Nanobody Design Against an Addiction Module Antitoxin

The target was a protein from Chloroflexota annotated as an addiction module antitoxin, possibly represented here by a single domain.

Target sequence: MYKLTFIPEVENDLKPLDISIRKRILGKVQWLSNHAHELPHEPLSGQWAGTYKLRVGDYRIVYDINHKQKTLIVYAIGHHREIYK

The binder was a nanobody of 118 residues. Both chains are numbered sequentially, without an antibody numbering scheme.

Starting binder: EVQLQESGGGLVQAGGSLRLSCAASGSTGSIRLMGWYRQAPGKQREVVAVILSDGRTYYVDSVKGRFTISRDNAKNTVYLQMNSLKPEDTAVYYCNVIGSRGGLWREWGKGTLVTVSS

Predicted starting complex, target first:
Amino acid sequence: MYKLTFIPEVENDLKPLDISIRKRILGKVQWLSNHAHELPHEPLSGQWAGTYKLRVGDYRIVYDINHKQKTLIVYAIGHHREIYK
Amino acid sequence: EVQLQESGGGLVQAGGSLRLSCAASGSTGSIRLMGWYRQAPGKQREVVAVILSDGRTYYVDSVKGRFTISRDNAKNTVYLQMNSLKPEDTAVYYCNVIGSRGGLWREWGKGTLVTVSS
């Protein structure tokens, strides 16, 4: 079981989302942290190499994972069409 | 565009100290996270330390008590004070910054070599 951390800006990412979508995203992220050891994490490429994405409907959660310290840090949450510059 | 400028690497005897700096310039928007990663020869790049916009810090266990990360938000600059250096700390150190300007961006520095001789 990995320790789940959100950077402070993620709270602002979640605020505009409908409550049902927010709950689904948070539930899936908790599930990810509970299973992080055994899951194939979907990697990002380019400038984001070394980080991963989790898909929840039209939304993406960008995170980093440290298997030695058993931590999962969520960097951002956003709609897949808008989340990357 | 965002550019990162690292400095402070070099050759130092075991037990010595170095201070790394990395300044972000350009169209940064809001900076979410700043950090330092390192890559030793034949190894994967690993996180060393990160600092969040609210000042919370995270360190890999092997550097706790020896390294201190800090940031100057007015200058968009992150620092890594490295004390009690060991040969095992020898690596290329990379600055990493995550920010937001209408969407997420991430940039990496070109790296600065730290060599710790025994």
């Amino acid at each position: 079981m990995y320790k789940l951390t959100f950077i402070p800006e993620v709270e602002n990412d979640l605020k505009p989302l409908d409550i049902s979508i927010r709950k689904r995203i948070l539930g899936k992220v908790q599930w990810l942290s509970n299973h992080a050891h055994e899951l194939p994490h979907e990697p990002l490429s380019g400038q984001w190499a070394g980080t991963y994405k989790l898909r929840v409907g039209d939304y993406r959660i960008v995170y980093d994972i440290n298997h030695k310290q058993k931590t999962l840090i969520v960097y951002a949450i956003g709609h897949h069409r808008e989340i990357y510059k | 565009e965002v550019q990162l400028q690292e400095s402070g690497g070099g050759l130092v005897q075991a037990g010595g100290s170095l201070r790394l700096s990395c300044a972000a310039s350009g169209s940064t928007g809001s900076i979410r996270l700043m950090g330092w990663y390192r890559q030793a020869p034949g190894k994967q790049r690993e996180v060393v330390a990160v600092i969040l916009s609210d000042g919370r810090t995270y360190y890999v266990d092997s550097v706790k008590g020896r390294f201190t990360i800090s940031r100057d938000n007015a200058k968009n600059t992150v620092y890594l004070q490295m004390n009690s250096l060991k040969p095992e700390d020898t690596a290329v150190y990379y600055c990493n910054v995550i920010g937001s300007r209408g969407g997420l961006w991430r940039e990496w520095g070109k790296g600065t070599l730290v060599t710790v001789s025994s």

The site on the target ran from the stretch between Thr5 and Asp13, across strand residues such as Tyr75 and Ala76, to the loop around Trp48 and the tail from Glu82 to Lys85. The binder's CDR1 and CDR2 faced mainly the first stretch, while CDR3 lay against Trp48 and the tail. Nothing was measured: all structures and outcomes here came from a structure prediction model. Each trial mutated the current lead, initially the starting binder, and was compared with it.

Trial 1. Under Y58F+G103T, interaction with the target was predicted to be favoured. In CDR2, Tyr58 had only grazed the target's Thr5, whereas Phe58, lacking the hydroxyl, packed against its Ile73. In CDR3, Thr103 replaced glycine's faint contacts with packing on the target's Tyr84 and Lys85, and the binder's Leu104 also reached Tyr84. Either mutation could have supplied the gain, and both entered the current lead.

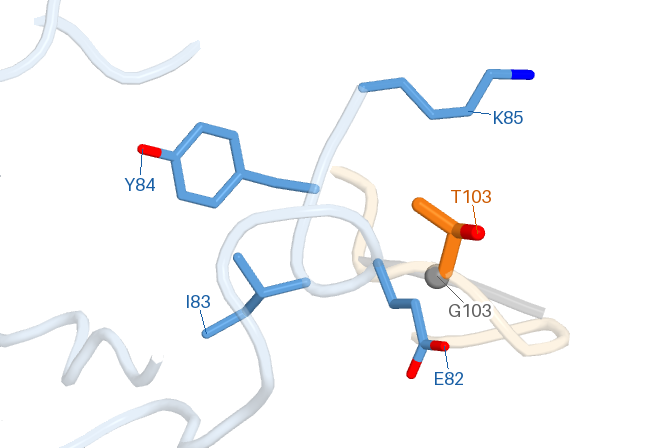
G103T beside target Glu82, Ile83, Tyr84 and Lys85, with the old side chain gray, the new one orange and target residues blue. Here and below, any dashes link polar atoms that lie close in one sampled model; a bond that most other predictions lack is treated as absent in the text.

Trial 2. What R32G did was reduce predicted binding. Arg32 in CDR1 had packed on the target's Ile7 and Glu9, formed a salt bridge with Asp13 and hydrogen-bonded to the backbone of Tyr75. Glycine only brushed Ile7 and Glu9, and CDR3 also lost contacts with the target's Ile83 and Tyr84. A long, positive side chain seemed well suited to this partly acidic patch, and the lead kept it.

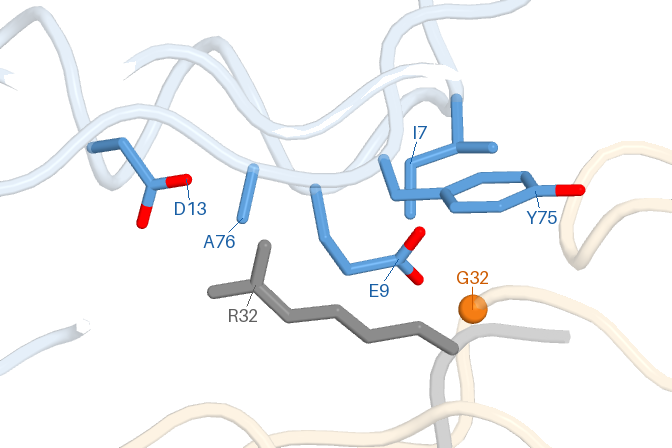
R32G with target Ile7, Glu9, Asp13, Tyr75 and Ala76.

Trial 3. Bearing R32G+L33I+Y59F, the binder was predicted to bind much less strongly, and the model could not place it reliably. Besides removing the arginine, these mutations altered Leu33, which had packed on the target's Tyr75, and Tyr59 in CDR2, whose backbone had bonded to its Gln69. The drop exceeded that for R32G alone, suggesting an added cost from one or both partners.

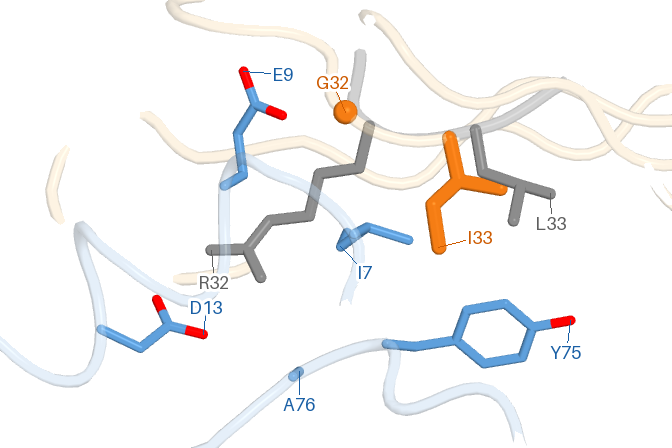
R32G and L33I with target Ile7, Glu9, Asp13 and Tyr75.

Trial 4. The verdict on R32G+R101Y was essentially unchanged predicted binding, and the lead stayed as it was. Gly32 again gave up the salt bridge and hydrogen bond. Tyr101 in CDR3 apparently offset that loss, yet neither it nor the arginine it replaced touched the target consistently, so the contacts left the recovery unexplained.

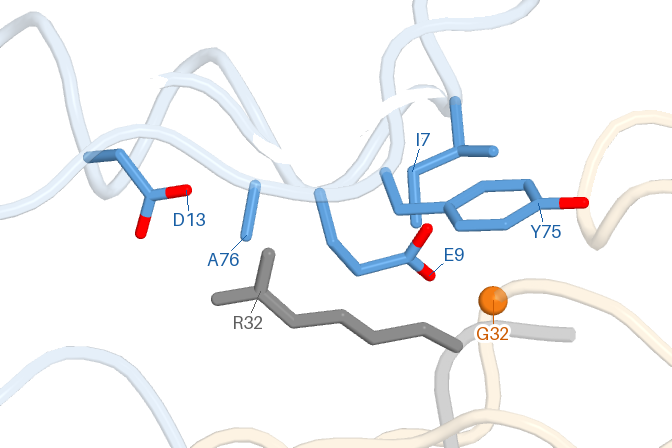
R32G near target Ile7, Glu9, Asp13 and Tyr75.

Trial 5. Under L33I+F58L, the modelled interaction was disfavoured. Ile33 kept leucine's packing on the target's Tyr75 and added Ile7, while Leu58 met the target's Ile73 as phenylalanine had. Both swaps preserved hydrophobic character, and the contacts offered no clear reason for the decline.

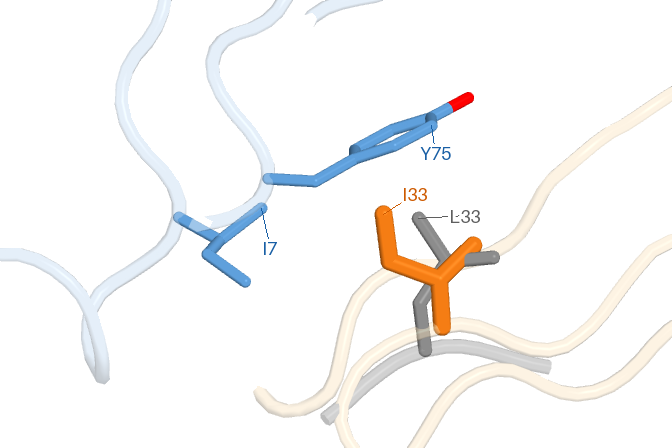
L33I with target Ile7 and Tyr75.

Trial 6. W105V sharply reduced predicted binding and left no dependable model of the complex. Trp105 in CDR3 had made only glancing contact with the target's Trp48, too little to account for such a loss. Its large ring may instead have supported the loop's shape in a way that a small, branched valine could not.

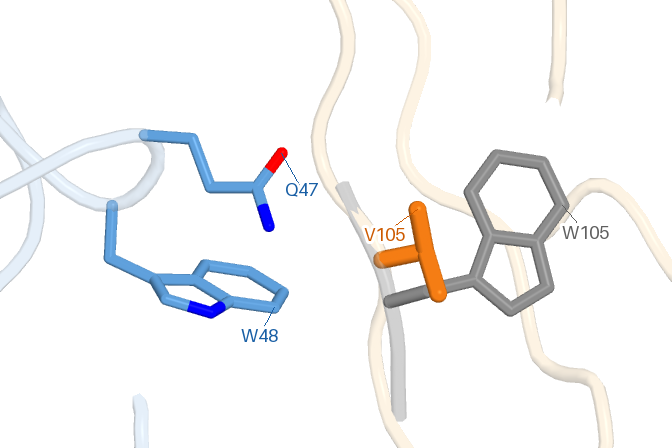
W105V with target Gln47 and Trp48.

Trial 7. With L33R+S53N+R106L, the binder was expected to bind less strongly, and its position became uncertain. Arg33 put a charge where leucine had packed on the target's Tyr75. Asn53 lengthened a CDR2 side chain that had hydrogen-bonded to the target's Glu9. Leu106 replaced a CDR3 arginine that had lain on the target's Trp48 and bonded to the Ala49 backbone, a bond leucine's side chain cannot make. Their separate costs were unknown.

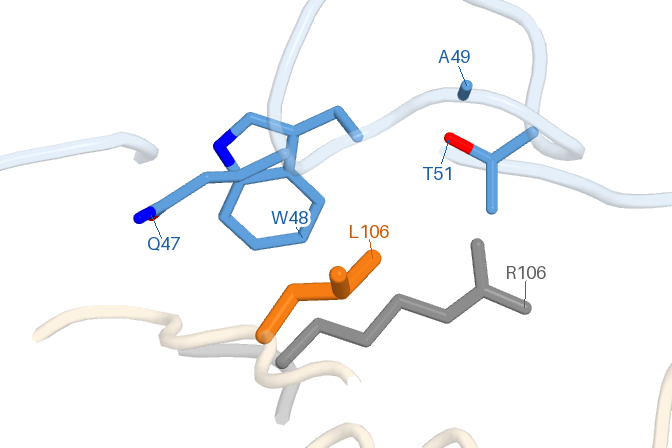
R106L with target Gln47, Trp48, Ala49 and Thr51.

Trial 8. The computed verdict on F58G+G102S+R106Y was greatly reduced binding, with no trustworthy placement. Gly58 removed the ring that had met the target's Ile73, and Ser102 added a side chain where CDR3 had skimmed its Glu82. Tyrosine at 106 could in principle stack on the target's Trp48, but might not reproduce arginine's reach to the Ala49 backbone. None was tested alone.

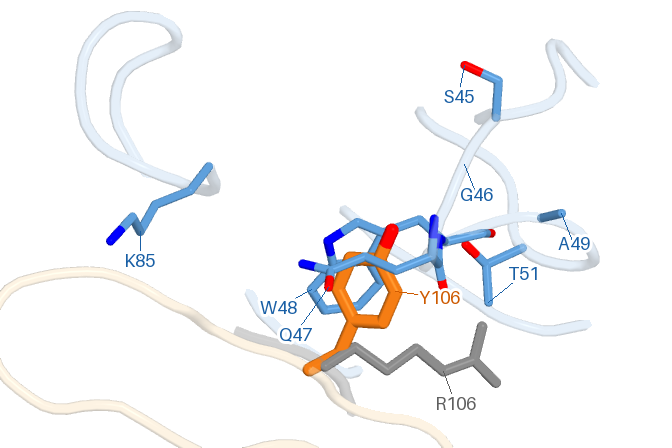
R106Y, laid onto the earlier design's pose, with target Gln47, Trp48, Ala49 and nearby residues.

Trial 9. Under R32N+L52I, binding was predicted to be strongly disfavoured, and no convincing complex emerged. Asparagine, short and neutral, could not replace Arg32's salt bridge to the target's Asp13. Ile52 moved the branch point of a CDR2 side chain that had packed on the target's Ile7. Either change might have unsettled this end of the site.

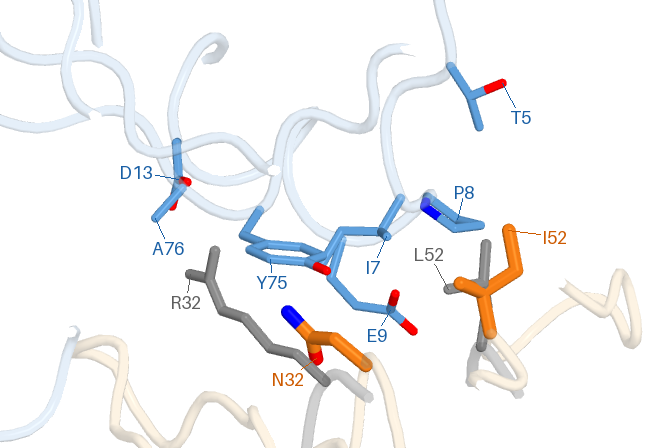
R32N and L52I with target Thr5, Ile7, Pro8, Glu9, Asp13 and Tyr75.

Trial 10. What Y59I+R106Q did was cut predicted binding severely, leaving the docking unresolved. Tyr59 had bonded to the target's Gln69 through its backbone, so isoleucine may have acted on local shape. Gln106 remained polar but lacked arginine's length and charge for the contacts with the target's Trp48 and Ala49, another possible source of the loss.

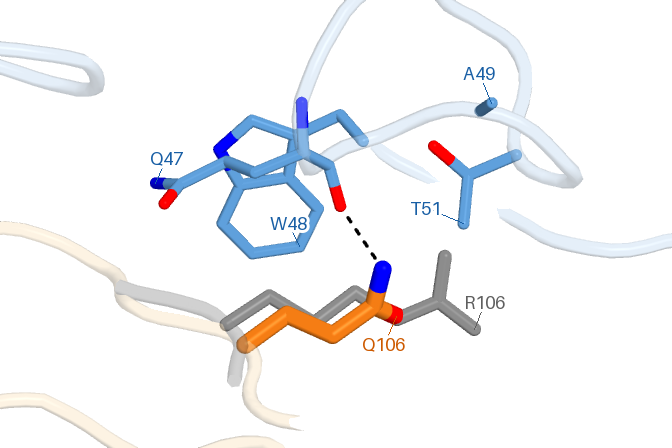
R106Q with target Gln47, Trp48, Ala49 and Thr51.

Trial 11. Bearing R32Q+G102A, the binder was computed to bind far less strongly and had no settled position. Glutamine could still donate hydrogen bonds but offered the target's Asp13 no countercharge. Ala102 added a methyl group near the target's Glu82 and may have restricted a CDR3 turn that relied on glycine's flexibility.

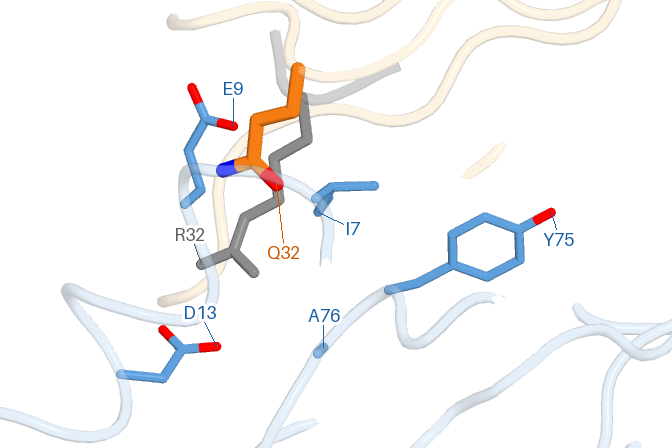
R32Q with target Ile7, Glu9, Asp13 and Tyr75.

Trial 12. The verdict on L52Y+L104V was reduced predicted binding. Tyr52 kept the target's Ile7 and added Pro8. The shorter Val104 retained the target's Trp48 and Ala76 but lost leucine's packing on Tyr84 and backbone bond with Ile83. The binder's Leu33 gained Ile7, while Phe58, Tyr59 and Arg106 each lost a contact, suggesting that the bulkier ring, the smaller valine or both had shifted the fit.

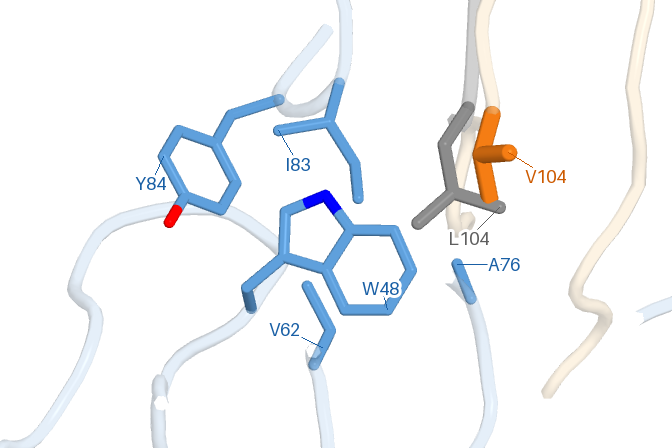
L104V with target Trp48, Val62, Ala76, Ile83 and Tyr84.

Trial 13. Under R56Y, the predicted interaction was heavily disfavoured, and the binder could not be docked with confidence. Arg56 in CDR2 had hydrogen-bonded to the backbone of the target's Phe6. A flexible arginine is well suited to reaching an exposed carbonyl, and the rigid tyrosine probably could not do the same.

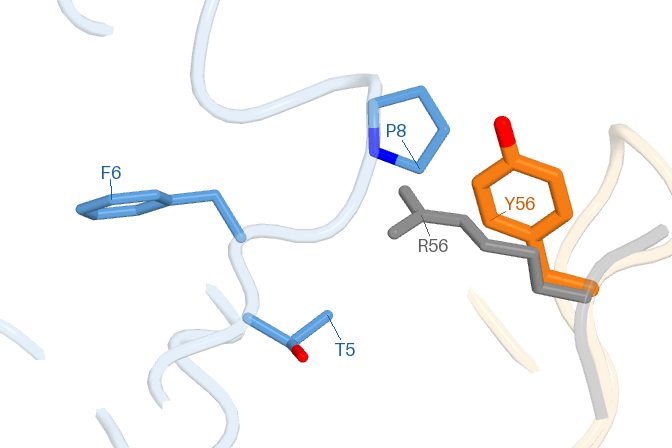
R56Y, laid onto the earlier design's pose, with target Thr5, Phe6 and Pro8.

Trial 14. What L52M+F58A+L104I did was boost predicted binding. Leu52 had packed only on the target's Ile7, whereas the longer, flexible Met52 covered Thr5, Ile7 and Pro8. Ala58 gave up the target's Ile73, showing that this contact was dispensable here. Ile104 kept the target's Trp48 and Ala76 but lost the Ile83 backbone bond, and both it and Thr103 stopped packing on Tyr84. Methionine's wider coverage was a plausible but unisolated cause, and all three mutations joined the current lead.

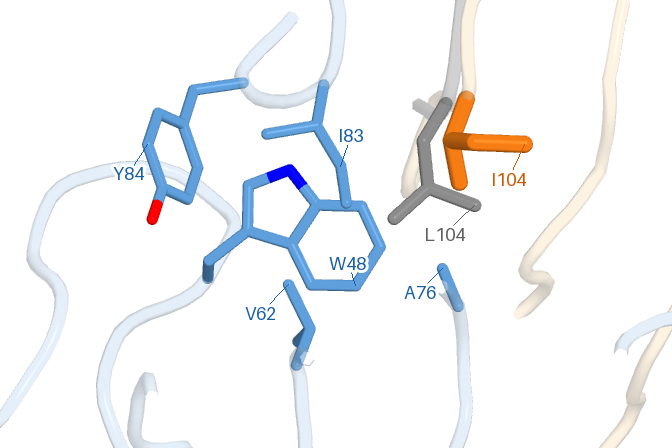
L104I with target Trp48, Val62, Ala76, Ile83 and Tyr84.

Trial 15. Carrying S53A+E107I, the binder was predicted to bind much less strongly. Ala53 lacked the hydroxyl that had bonded to the target's Glu9. In CDR3, Ile107 only grazed the target's Gln47, as glutamate had, but the neighbouring Arg106 lost its bonds to the target's Gln47 and Ala49 backbones. Polar contacts thus disappeared at two separate places, and either loss could have mattered.

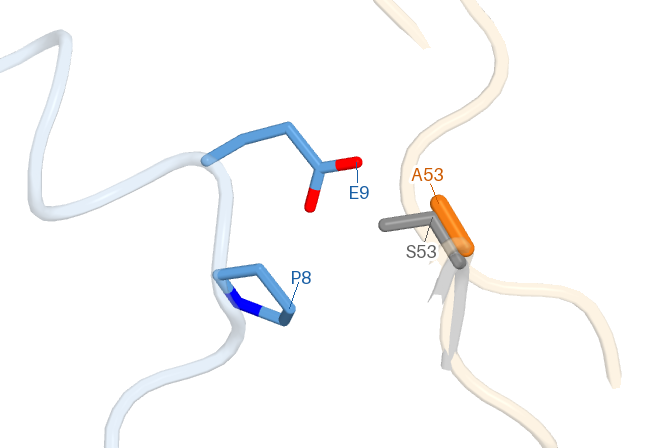
S53A with target Pro8 and Glu9.

Trial 16. The verdict on T103G was improved predicted binding. Restoring the original glycine traded threonine's packing on the target's Lys85 for light contact along the tail. However, the binder's Ile104 now packed on the target's Val62 and Tyr84, and Arg106 on Gln47. Glycine probably let CDR3 settle closer, with its neighbours making the useful contacts. This variant became the current lead.

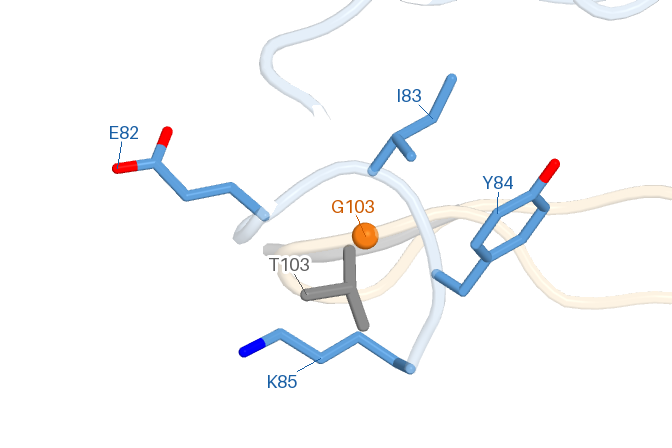
T103G with target Glu82, Ile83, Tyr84 and Lys85.

Trial 17. Under R32H+G103W, modelled binding was strongly disfavoured, with no reliable arrangement of the two chains. Histidine, shorter than arginine and mostly neutral, was a poor partner for the target's Asp13. Trp103 put a large ring where glycine had skirted the target's tail and may have crowded it. The two effects could not be separated.

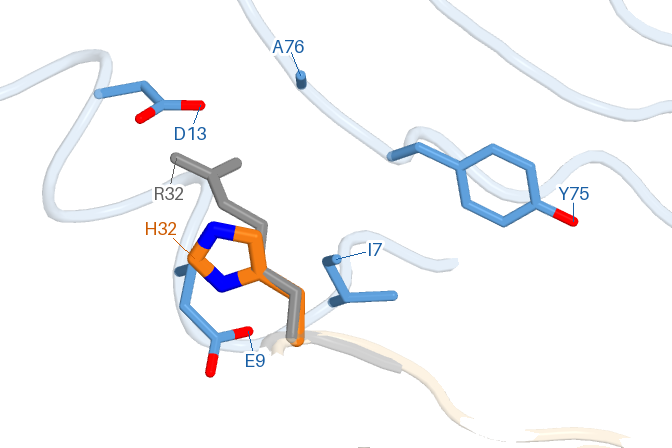
R32H, laid onto the earlier design's pose, with target Ile7, Glu9, Asp13 and Tyr75.

Trial 18. L33D+G103F+I104L lowered predicted binding steeply, and the model found no credible fit. Asp33 put a negative charge at a hydrophobic contact with the target's Tyr75, and Phe103 added bulk beside the tail. Leu104 replaced an isoleucine nestled among the target's Trp48, Val62, Ala76, Ile83 and Tyr84. Since earlier leads had accommodated leucine there, the other two mutations seemed likelier causes.

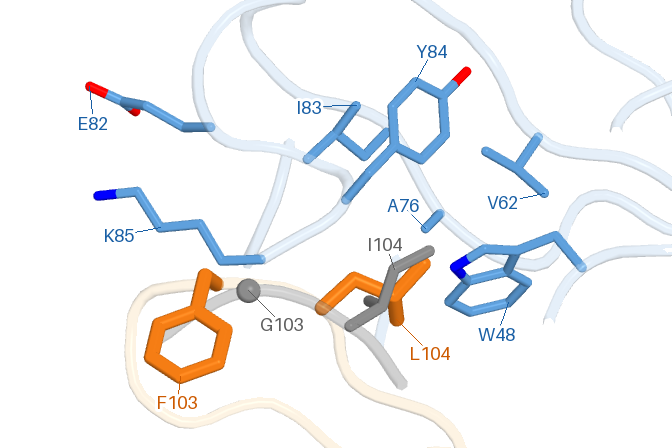
I104L and G103F with target Trp48, Val62, Ala76 and Glu82 through Lys85.

Trial 19. Bearing D54S+I104A, the binder was expected to bind far less strongly. Ala104 kept the backbone bonds to the target's Ile83 and Lys85, but of five packing partners retained only Trp48, presumably leaving the hydrophobic pocket underfilled. In CDR2, Ser54 lost most of aspartate's contact with the target's Pro8, and Arg56 lost its bond to Phe6, so the cost may have been shared.

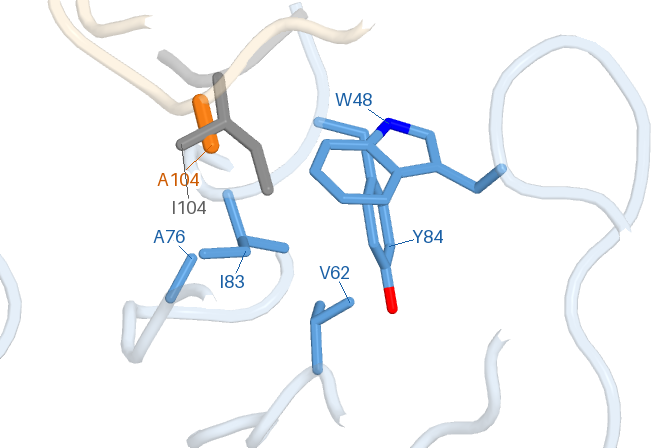
I104A with target Trp48, Val62, Ala76, Ile83 and Tyr84.

The best design was the one from trial 16, which differed from the start by L52M+Y58A+L104I. It was predicted to bind far better than the starting binder, with a confidently modelled interface.

Final binder: EVQLQESGGGLVQAGGSLRLSCAASGSTGSIRLMGWYRQAPGKQREVVAVIMSDGRTAYVDSVKGRFTISRDNAKNTVYLQMNSLKPEDTAVYYCNVIGSRGGIWREWGKGTLVTVSS

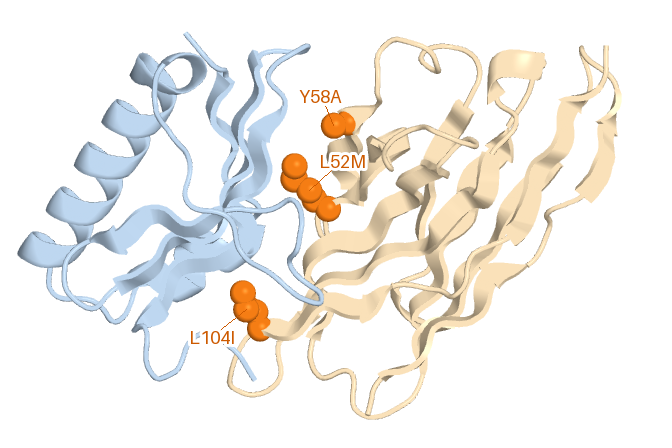
The whole final complex, with the target pale blue, the binder pale orange and side chains that differ from the start as orange spheres.

For this target, the predictions favoured hydrophobic packing flanked by polar anchors. In CDR3, the preferred arrangement had Ile104 filling the pocket formed by the target's Trp48, Val62, Ala76, Ile83 and Tyr84, with its backbone bonded to the tail and a glycine before it at 103. The binder's Arg106 lay across the target's Gln47 and Trp48 and bonded to Ala49, while its Leu33 and Ile98 covered the target's Tyr75.

At the other end, the predictions favoured a long, positive Arg32 facing the target's Asp13, a flexible, hydrophobic Met52 over Thr5, Ile7 and Pro8, a small hydroxyl at Ser53 for Glu9, and Arg56 reaching the Phe6 backbone. Position 58 needed no large side chain.

The clearest changes to avoid, each tested alone, were R32G, R56Y and W105V, the last despite its slight contact with the target. Combined mutations also argued, less directly, against charge at 33, bulk at 103, a smaller side chain at 104, and replacing Ser53, Gly102 or Arg106.